# Designing a minibinder against an ArnR1-like winged helix domain

A tryptophan sits in a loop at one side of this binding site, just beyond a tyrosine, an arginine and a proline. Nearby lie a helix rich in positive charge and a second loop that offers a valine and an asparagine. The site belongs to an ArnR1-like winged helix-turn-helix domain-containing protein from candidate division MSBL1, and the sequence shown may be only one domain of it.

Target sequence: MKLSNQMKKILLALKDEKEENDKVVSGLNVETIATKIEGESVLYRPSWSNKDQLKNKKSVSYRRSLKRLCEEGLVNESTDYVTNRYSLSPKGGEKAEELRTEIQNYVNEWNRFL

Starting binder, 88 residues: SSIEELVEMAKNAVKEIKELYKKEGENIDPDKVKEILEKNGFEARVLEEDDVLYVPARIEEDGEVVADLFIEIDKKEGDIFTIFAIKN

In silico complex, binder last:
Amino acid sequence: MKLSNQMKKILLALKDEKEENDKVVSGLNVETIATKIEGESVLYRPSWSNKDQLKNKKSVSYRRSLKRLCEEGLVNESTDYVTNRYSLSPKGGEKAEELRTEIQNYVNEWNRFL
Amino acid sequence: SSIEELVEMAKNAVKEIKELYKKEGENIDPDKVKEILEKNGFEARVLEEDDVLYVPARIEEDGEVVADLFIEIDKKEGDIFTIFAIKN
């Protein structure tokens, strides 16, 4: 199966979180994952106060990418709590490391032009 | 209500909504989703955009929100995503 760019970014974001936070084993919710990738909060939850609350096609896109990553065995979904949380499987960790190495090699190849 | 009671209310509501989706699929009735949440102690709204139901729900006690439950139902793919937070 070919990974989309968003799926690759999700794997890398989950790997970064795992390395930065050894104590958190339950995983990240979709809002946190999307925020890490986009650099700002992009998933909007409706509020009680009003009119134009919703609509973030990125929310659907991230959730569908997470579903596909789970189906491929690269990401595990936790259902121990009410909140859906996602973490790397061992296979997903290996793939994320492979992706990180590929990016590092690409940067090294092009660095002389920057 | 105790933290344990709030968690149990949220778990039951989400379970019943998942069961409703298994029966109705893409035709899941937003009014029934709201009724399930109300039966489980939540005040809820259901909003729809692009075949996704967005369901903010909350429990208030003495004019204060004590718990928020946010549910998103992707009617086409059948995925249900939740975030639950208890207020201090």

No assay stands behind these results: structures and outcomes alike are computer predictions.

At the start, the binder's first three strands meet the target's R45, P46 and W48. Binder E72, D74, E77 and D79 form salt bridges with the target helix, at R63, R64 and K67. The binder's fourth strand hydrogen-bonds to the target loop from V82 to N84.

Each mutant is compared with the parent, meaning the best design so far. Substitutions always refer to the binder.

## A10Q, R45K, F70V and I80V

This mutant is a poorer predicted binder than the starting design. In the parent, A10 in the first helix touches target V82, binder R45 lies against target W48, and F70 rests on target R45, while I80 only grazes target N84. The mutant cannot be placed reliably on the target, so its contacts are unknown and no single substitution can be blamed.

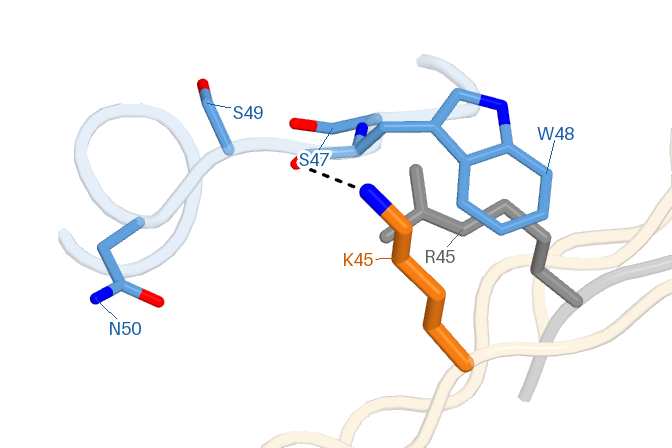
R45K beside target S47, W48, S49 and N50, with the old side chain in gray, the new one in orange and target residues in blue. Here and below, any dashes link polar atoms that lie close in one sampled model; the discussion ignores those that don't recur across predictions.

## A57W, E72V and E77R

The calculation disfavors this combination and finds no dependable pose. A57, in the second strand, has no lasting target contact, but the parent's E72 pairs with target R63 and its loop residue E77 with target K67. Removing one negative charge and reversing another plausibly suits this basic helix badly, though the bulky tryptophan could also be responsible.

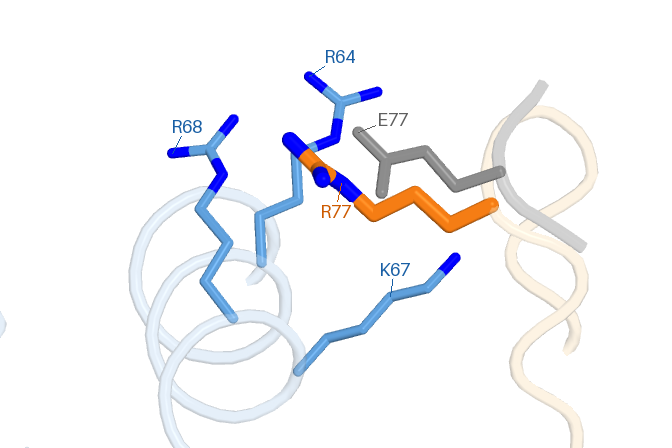
E77R near target R64, K67 and R68, with the mutant laid onto the parent's pose.

## A44I, Y54L and L69D

Predicted binding weakens, and the docking is uncertain. Y54, in the second strand, loses the ring that meets target P46 and L54. A44 and L69 only brush target W48 and V82, respectively, so they may matter more to the binder's own fold, where aspartate would be a poor replacement for a buried leucine.

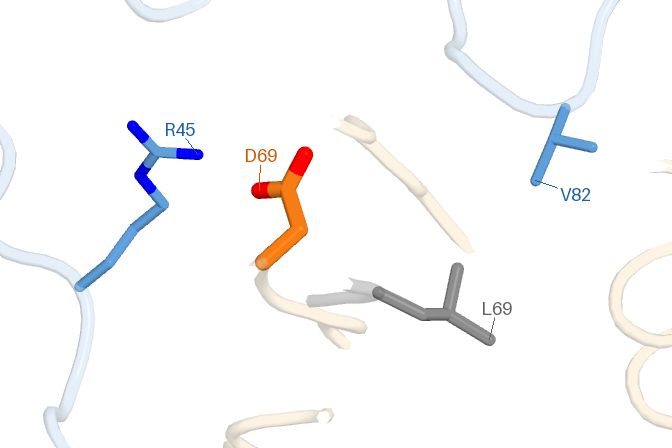
L69D near target R45 and V82, with the mutant superimposed on the parent's pose.

## E72D

E72D is a better predicted binder and becomes the parent. Glutamate at this third-strand position hydrogen-bonds to target S59 and forms a salt bridge with target R63. Aspartate, one methylene shorter, stays against R63 and keeps the salt bridge but gives up the hydrogen bond. The contacts do not explain the gain, although they suggest that the bond to S59 is dispensable.

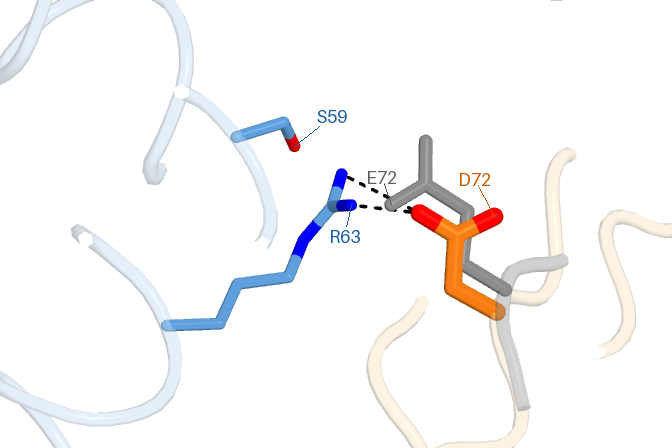
E72D with target S59 and R63.

## A10Y, D79Q, T82I and F84H

The calculation strongly disfavors this mutant, which has no trustworthy pose. Along the fourth strand, D79Q removes the charge that pairs with target K67, and T82I removes a hydroxyl from a residue hydrogen-bonded to target V82 and N84. Binder A10 and F84 both touch target V82 in the parent, and both change too. Any of these could contribute.

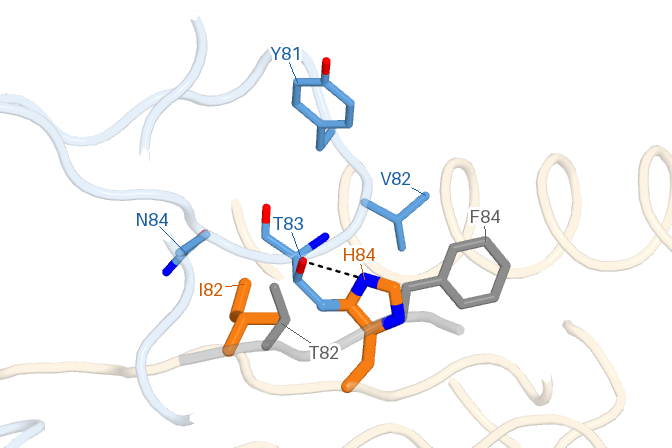
T82I and F84H beside target Y81, V82, T83 and N84.

## A10F

On its own, A10F makes a far poorer predicted binder. The parent's alanine puts just a methyl group against target V82, and with phenylalanine no convincing complex emerges. Both side chains are nonpolar, so the likely problem is space, either against the target or within the binder. That would also fit the mutants carrying glutamine or tyrosine here.

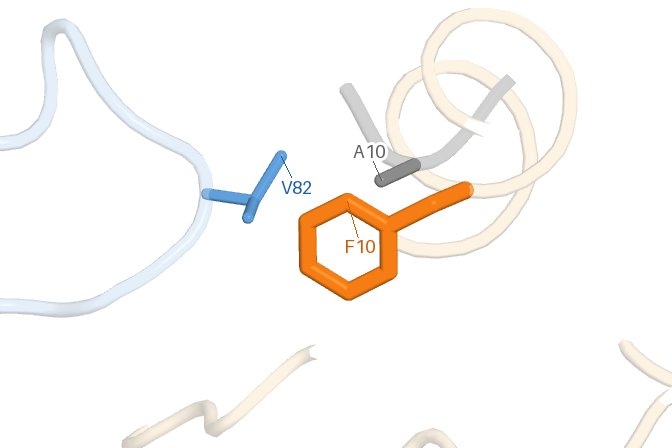
A10F next to target V82.

## A44K

A44K is disfavored by the calculation. The alanine, in the first strand, makes only glancing contact with target W48, and the lysine mutant cannot be docked with confidence. So faint a contact does not account for the loss, but a long, charged side chain may disturb the binder's own packing.

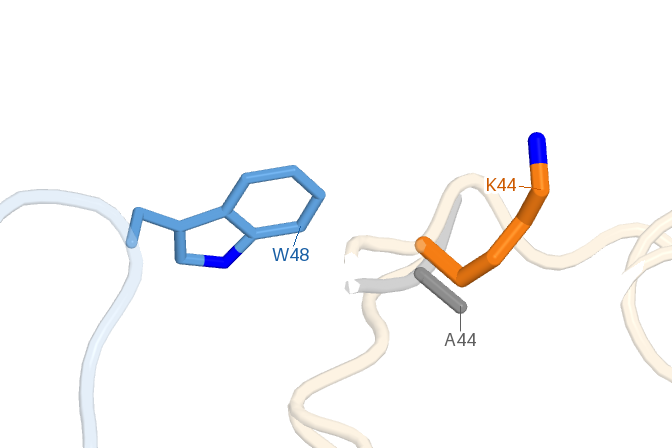
A44K near target W48.

## T82Y

Predicted binding drops sharply with T82Y. The parent's threonine nestles against target V82 and bonds to its backbone, while engaging target N84 through both backbone and side chain. The mutant has no reliable pose. Tyrosine also has a hydroxyl, but at the far end of a ring, so the inference is that this position needs a compact side chain with its polar group near the backbone.

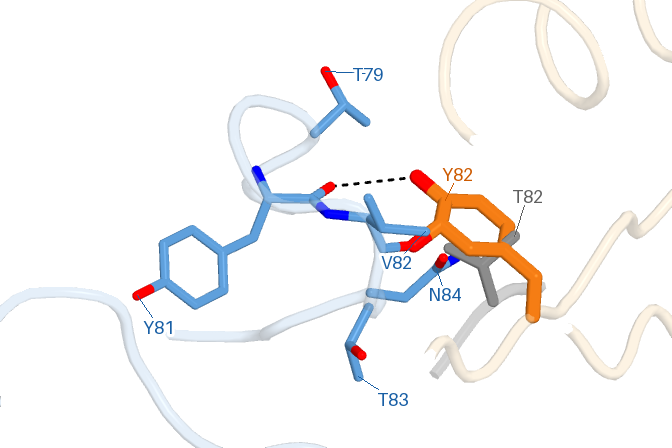
T82Y among target T79, Y81, V82, T83 and N84.

## F70W

The calculation finds little to choose between F70W and the parent, which is kept. Phenylalanine in the third strand covers target R45 and P46, whereas tryptophan covers target Y44 and P46. Elsewhere, binder K11 reaches target V82 as binder T82 loses its packing there, and binder E49 pairs with target K55. The larger ring seems to trade contacts without net benefit.

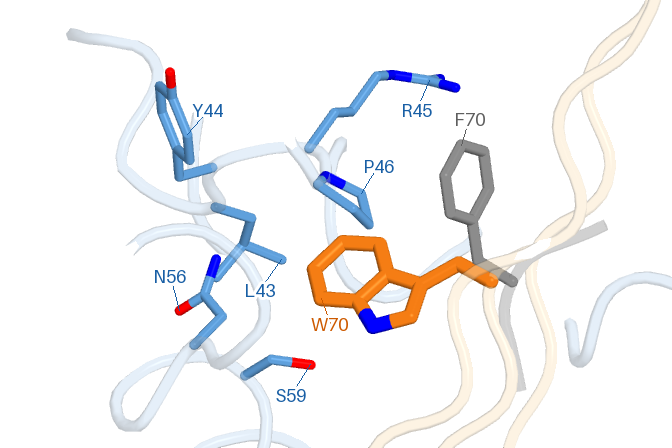
F70W with target L43, Y44, R45, P46, N56 and S59.

## F84Q

F84Q yields a poorer predicted binder, with an unresolved pose. In the parent, F84 lays its ring against target V82 and makes a backbone hydrogen bond to target T83. Glutamine could in principle make the same backbone bond, which points to the loss of the nonpolar ring as the likelier cause.

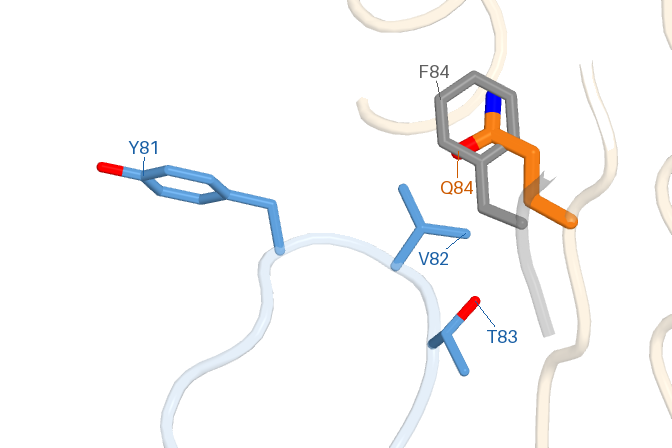
F84Q beside target Y81, V82 and T83.

## Y54F

The calculation favors Y54F, and it is carried forward alongside D72. In the current parent, Y54 leans on target V60. Phenylalanine keeps that contact and adds target N56, while binder V52 also reaches V60. Dropping the hydroxyl may let the ring settle closer to the helix without burying an unpaired polar group.

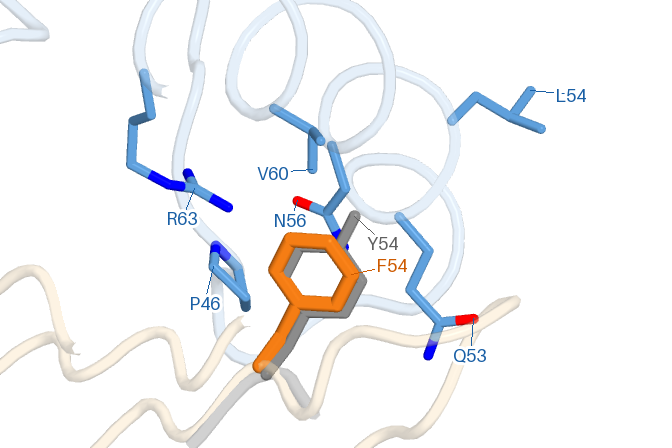
Y54F with target P46, Q53, L54, N56, V60 and R63.

## F70Y

Here the result is a poorer predicted binder. Both the old ring and the new one lie against target R45, and the added hydroxyl finds no hydrogen-bond partner on the target. An unpaired hydroxyl may carry a cost in this setting, but the contacts give no firm explanation.

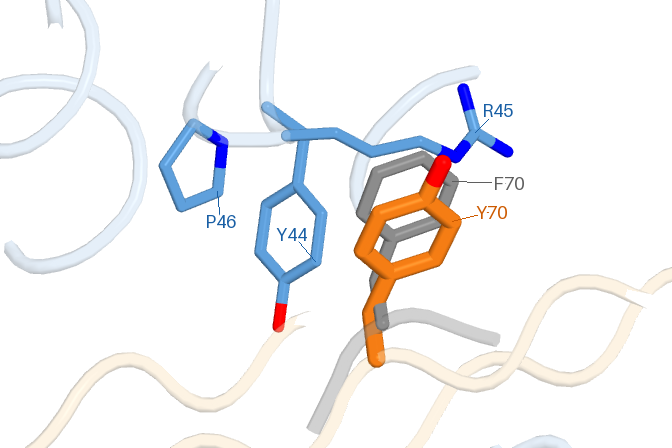
F70Y beside target Y44, R45 and P46.

## A10L, E43K, L69Q and I83A

This set is heavily disfavored, and no credible pose remains. E43K reverses a charge beside target W48, I83A trims a side chain touching target N29, and L69Q makes a marginal contact with target V82 polar. A10L again enlarges the alanine facing V82, which agrees with A10F, although its share cannot be separated from the others.

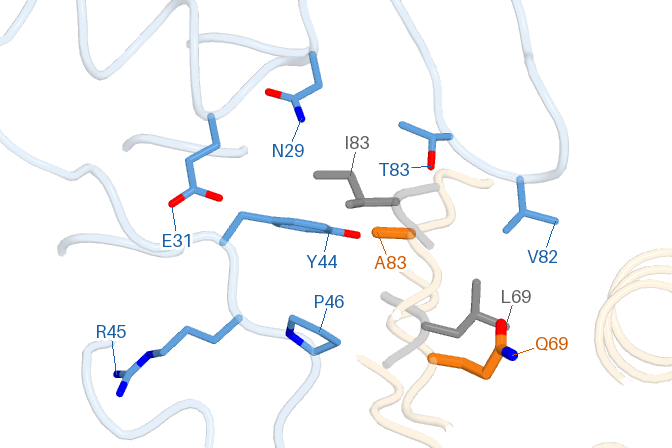
I83A and L69Q with target N29, E31, Y44, R45, P46, V82 and T83.

## E49L, I80N and T82M

The mutant is a much poorer predicted binder and cannot be positioned with any certainty. In the parent, E49 only skims target Q53 and N56, and I80 skims target N84. T82 is hydrogen-bonded to target V82 and N84, and methionine has no hydroxyl to offer. Given T82Y, this substitution is the leading suspect, though it is not isolated.

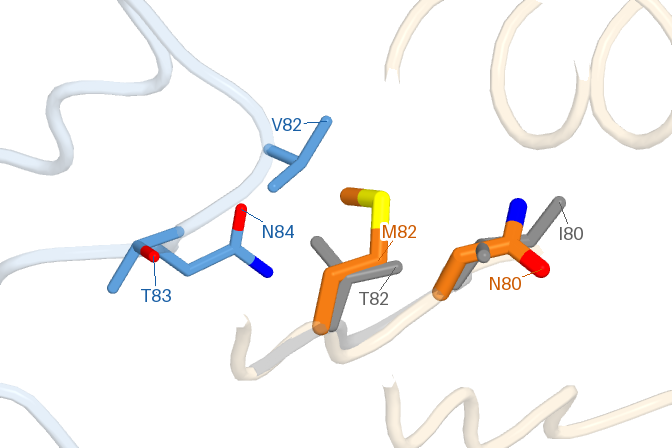
T82M and I80N near target V82, T83 and N84.

## E43L, V52F, D74E and I83N

The calculation disfavors this mutant by a wide margin. F52 still meets target V60, and E74 keeps the salt bridge to target R64. However, L43 loses target W48, and N83 only brushes target N29, which isoleucine contacts firmly. Binder F54 also leaves V60, perhaps displaced by the new ring, and binder E77 loses its packing against R64 and its backbone bond to target K67. The damage appears spread across the interface.

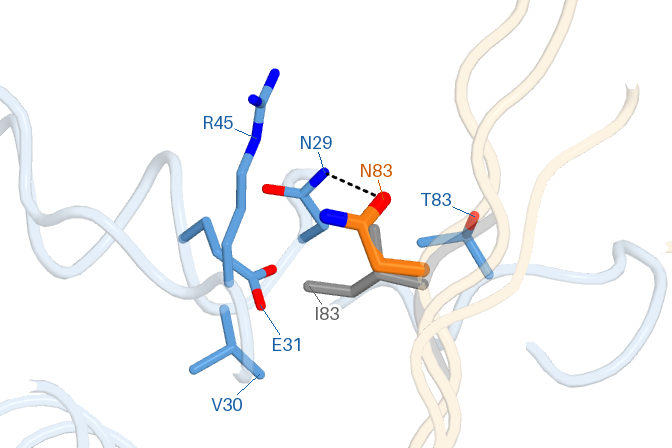
I83N with target N29, V30, E31, R45 and T83.

## E49D

Predicted binding is poorer with E49D. The glutamate, in the first strand, hardly reaches target Q53 and N56, while the aspartate forms a salt bridge with target K57. The contacts therefore do not explain the loss: an extra salt bridge need not improve a design.

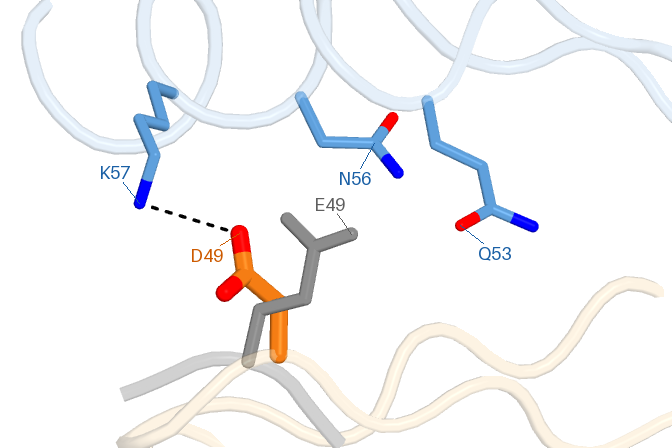
E49D near target Q53, N56 and K57.

## P56D, F70Y, D72L and F81E

Together these give a better predicted binder, and all four pass into the new parent. D56 keeps the proline's contact with target P46. Y70 now touches target L43 and hydrogen-bonds to target R45, a bond absent when F70Y is made alone. L72 exchanges the salt bridge to target R63 for packing against target S59 and V60.

E81 stays against R63, adds target V30, N84 and Y86, and hydrogen-bonds to Y86, though it comes close to the like charge of target E77. Binder D79 also reaches R63, binder D68 pairs with target R45, and binder L47 meets target K51.

One reading is that the negative charge beside R63 moves from position 72 to 81, freeing 72 for a nonpolar contact. No single substitution can take the credit.

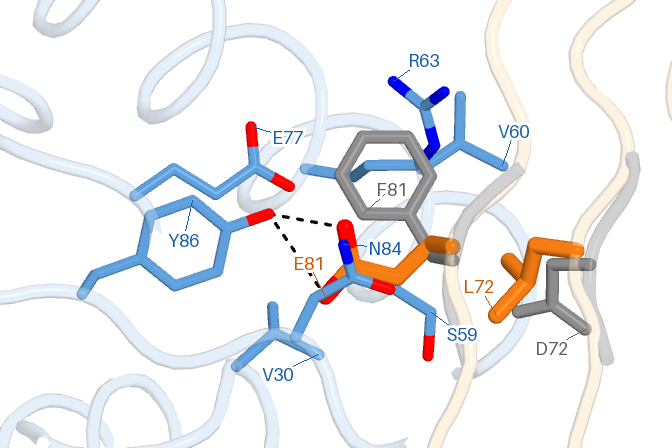
F81E and D72L with target V30, S59, V60, R63, E77, N84 and Y86.

## I80V

I80V leaves predicted binding essentially unchanged, so the parent stays. Isoleucine grazes target N84, and valine grazes both N84 and target R63. Binder D68 and Y70 lose their polar bonds to target R45 at no evident net cost, suggesting that those bonds are not essential.

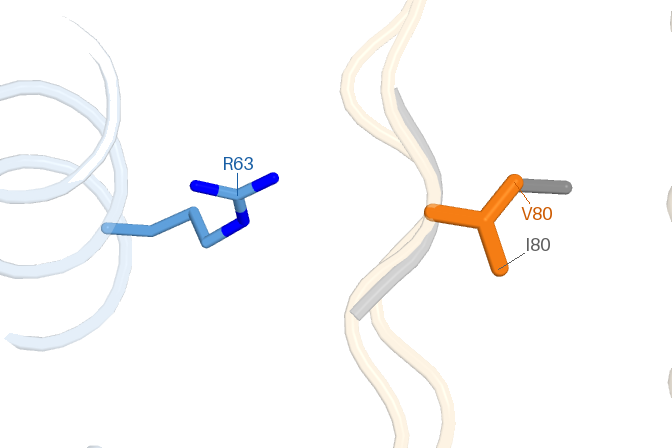
I80V near target R63.

## E49D, D50G and I80V

This combination is a far better predicted binder and replaces the parent. E49 hydrogen-bonds to target N56 in the parent, whereas D49 lies against target W48. Binder L47 moves from target K51 to target S47 and W48, while binder E43 and R45 let go of W48. Binder R45 now approaches target R45, a like-charge pairing that is evidently tolerated.

V80 remains peripheral, and loop position 50 has no lasting target contact before or after. Glycine allows backbone angles that other residues resist, so it may let the loop reposition L47 and D49. Since I80V alone is neutral and E49D is disfavored in an earlier parent, D50G is a plausible enabler, but it is never tested alone.

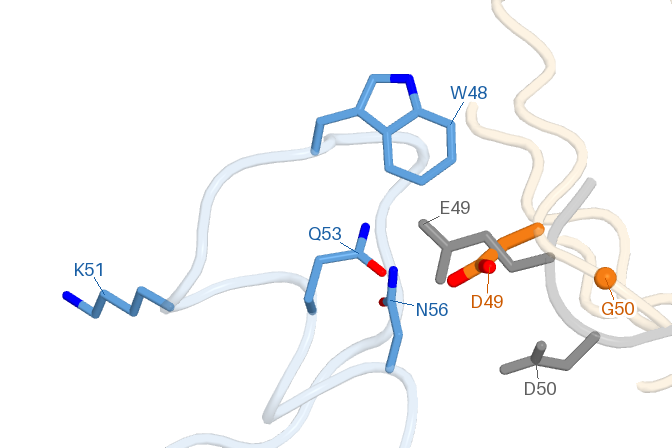
E49D and D50G near target W48, K51, Q53 and N56.

## The resulting design

That last mutant is the best overall. It has a confidently modelled interface and is a far better predicted binder than the start, from which it differs by E49D, D50G, Y54F, P56D, F70Y, E72L, I80V and F81E.

Final sequence: SSIEELVEMAKNAVKEIKELYKKEGENIDPDKVKEILEKNGFEARVLEDGDVLFVDARIEEDGEVVADLYILIDKKEGDVETIFAIKN

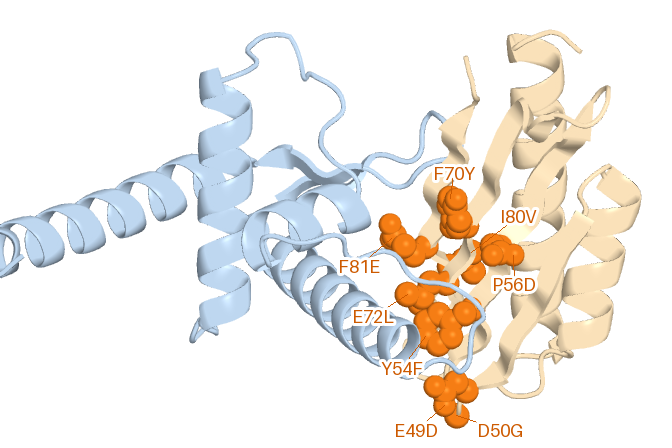
The whole final complex, with the target in pale blue, the binder in pale orange and side chains that differ from the start as orange spheres.

## What this target wants from a binder

At the target loop from V82 to N84, the predictions favor a close fit: a small alanine at binder position 10, a hydrogen-bonding threonine at 82 and a nonpolar ring at 84. Single substitutions support each of these preferences.

Along the target helix, the favored design has two kinds of side chain. Nonpolar V52, F54 and L72 cover target V60, with phenylalanine preferred to tyrosine at 54. Acidic binder D74, E77, D79 and E81 pair with target R63, R64 and K67, although their individual contributions are untested.

At the target's tryptophan loop, the best prediction sets binder L47 and D49 against target W48, with glycine at binder position 50. Binder D56 pairs with target R45, and an aromatic ring at 70 covers target L43 to R45. D49 and Y70 are favored only in combination with other substitutions.

The predictions argue against bulk at binder positions 10 and 82, glutamine at 84 and lysine at 44. More tentatively, they discourage stripping negative charge from the surface that faces the basic helix.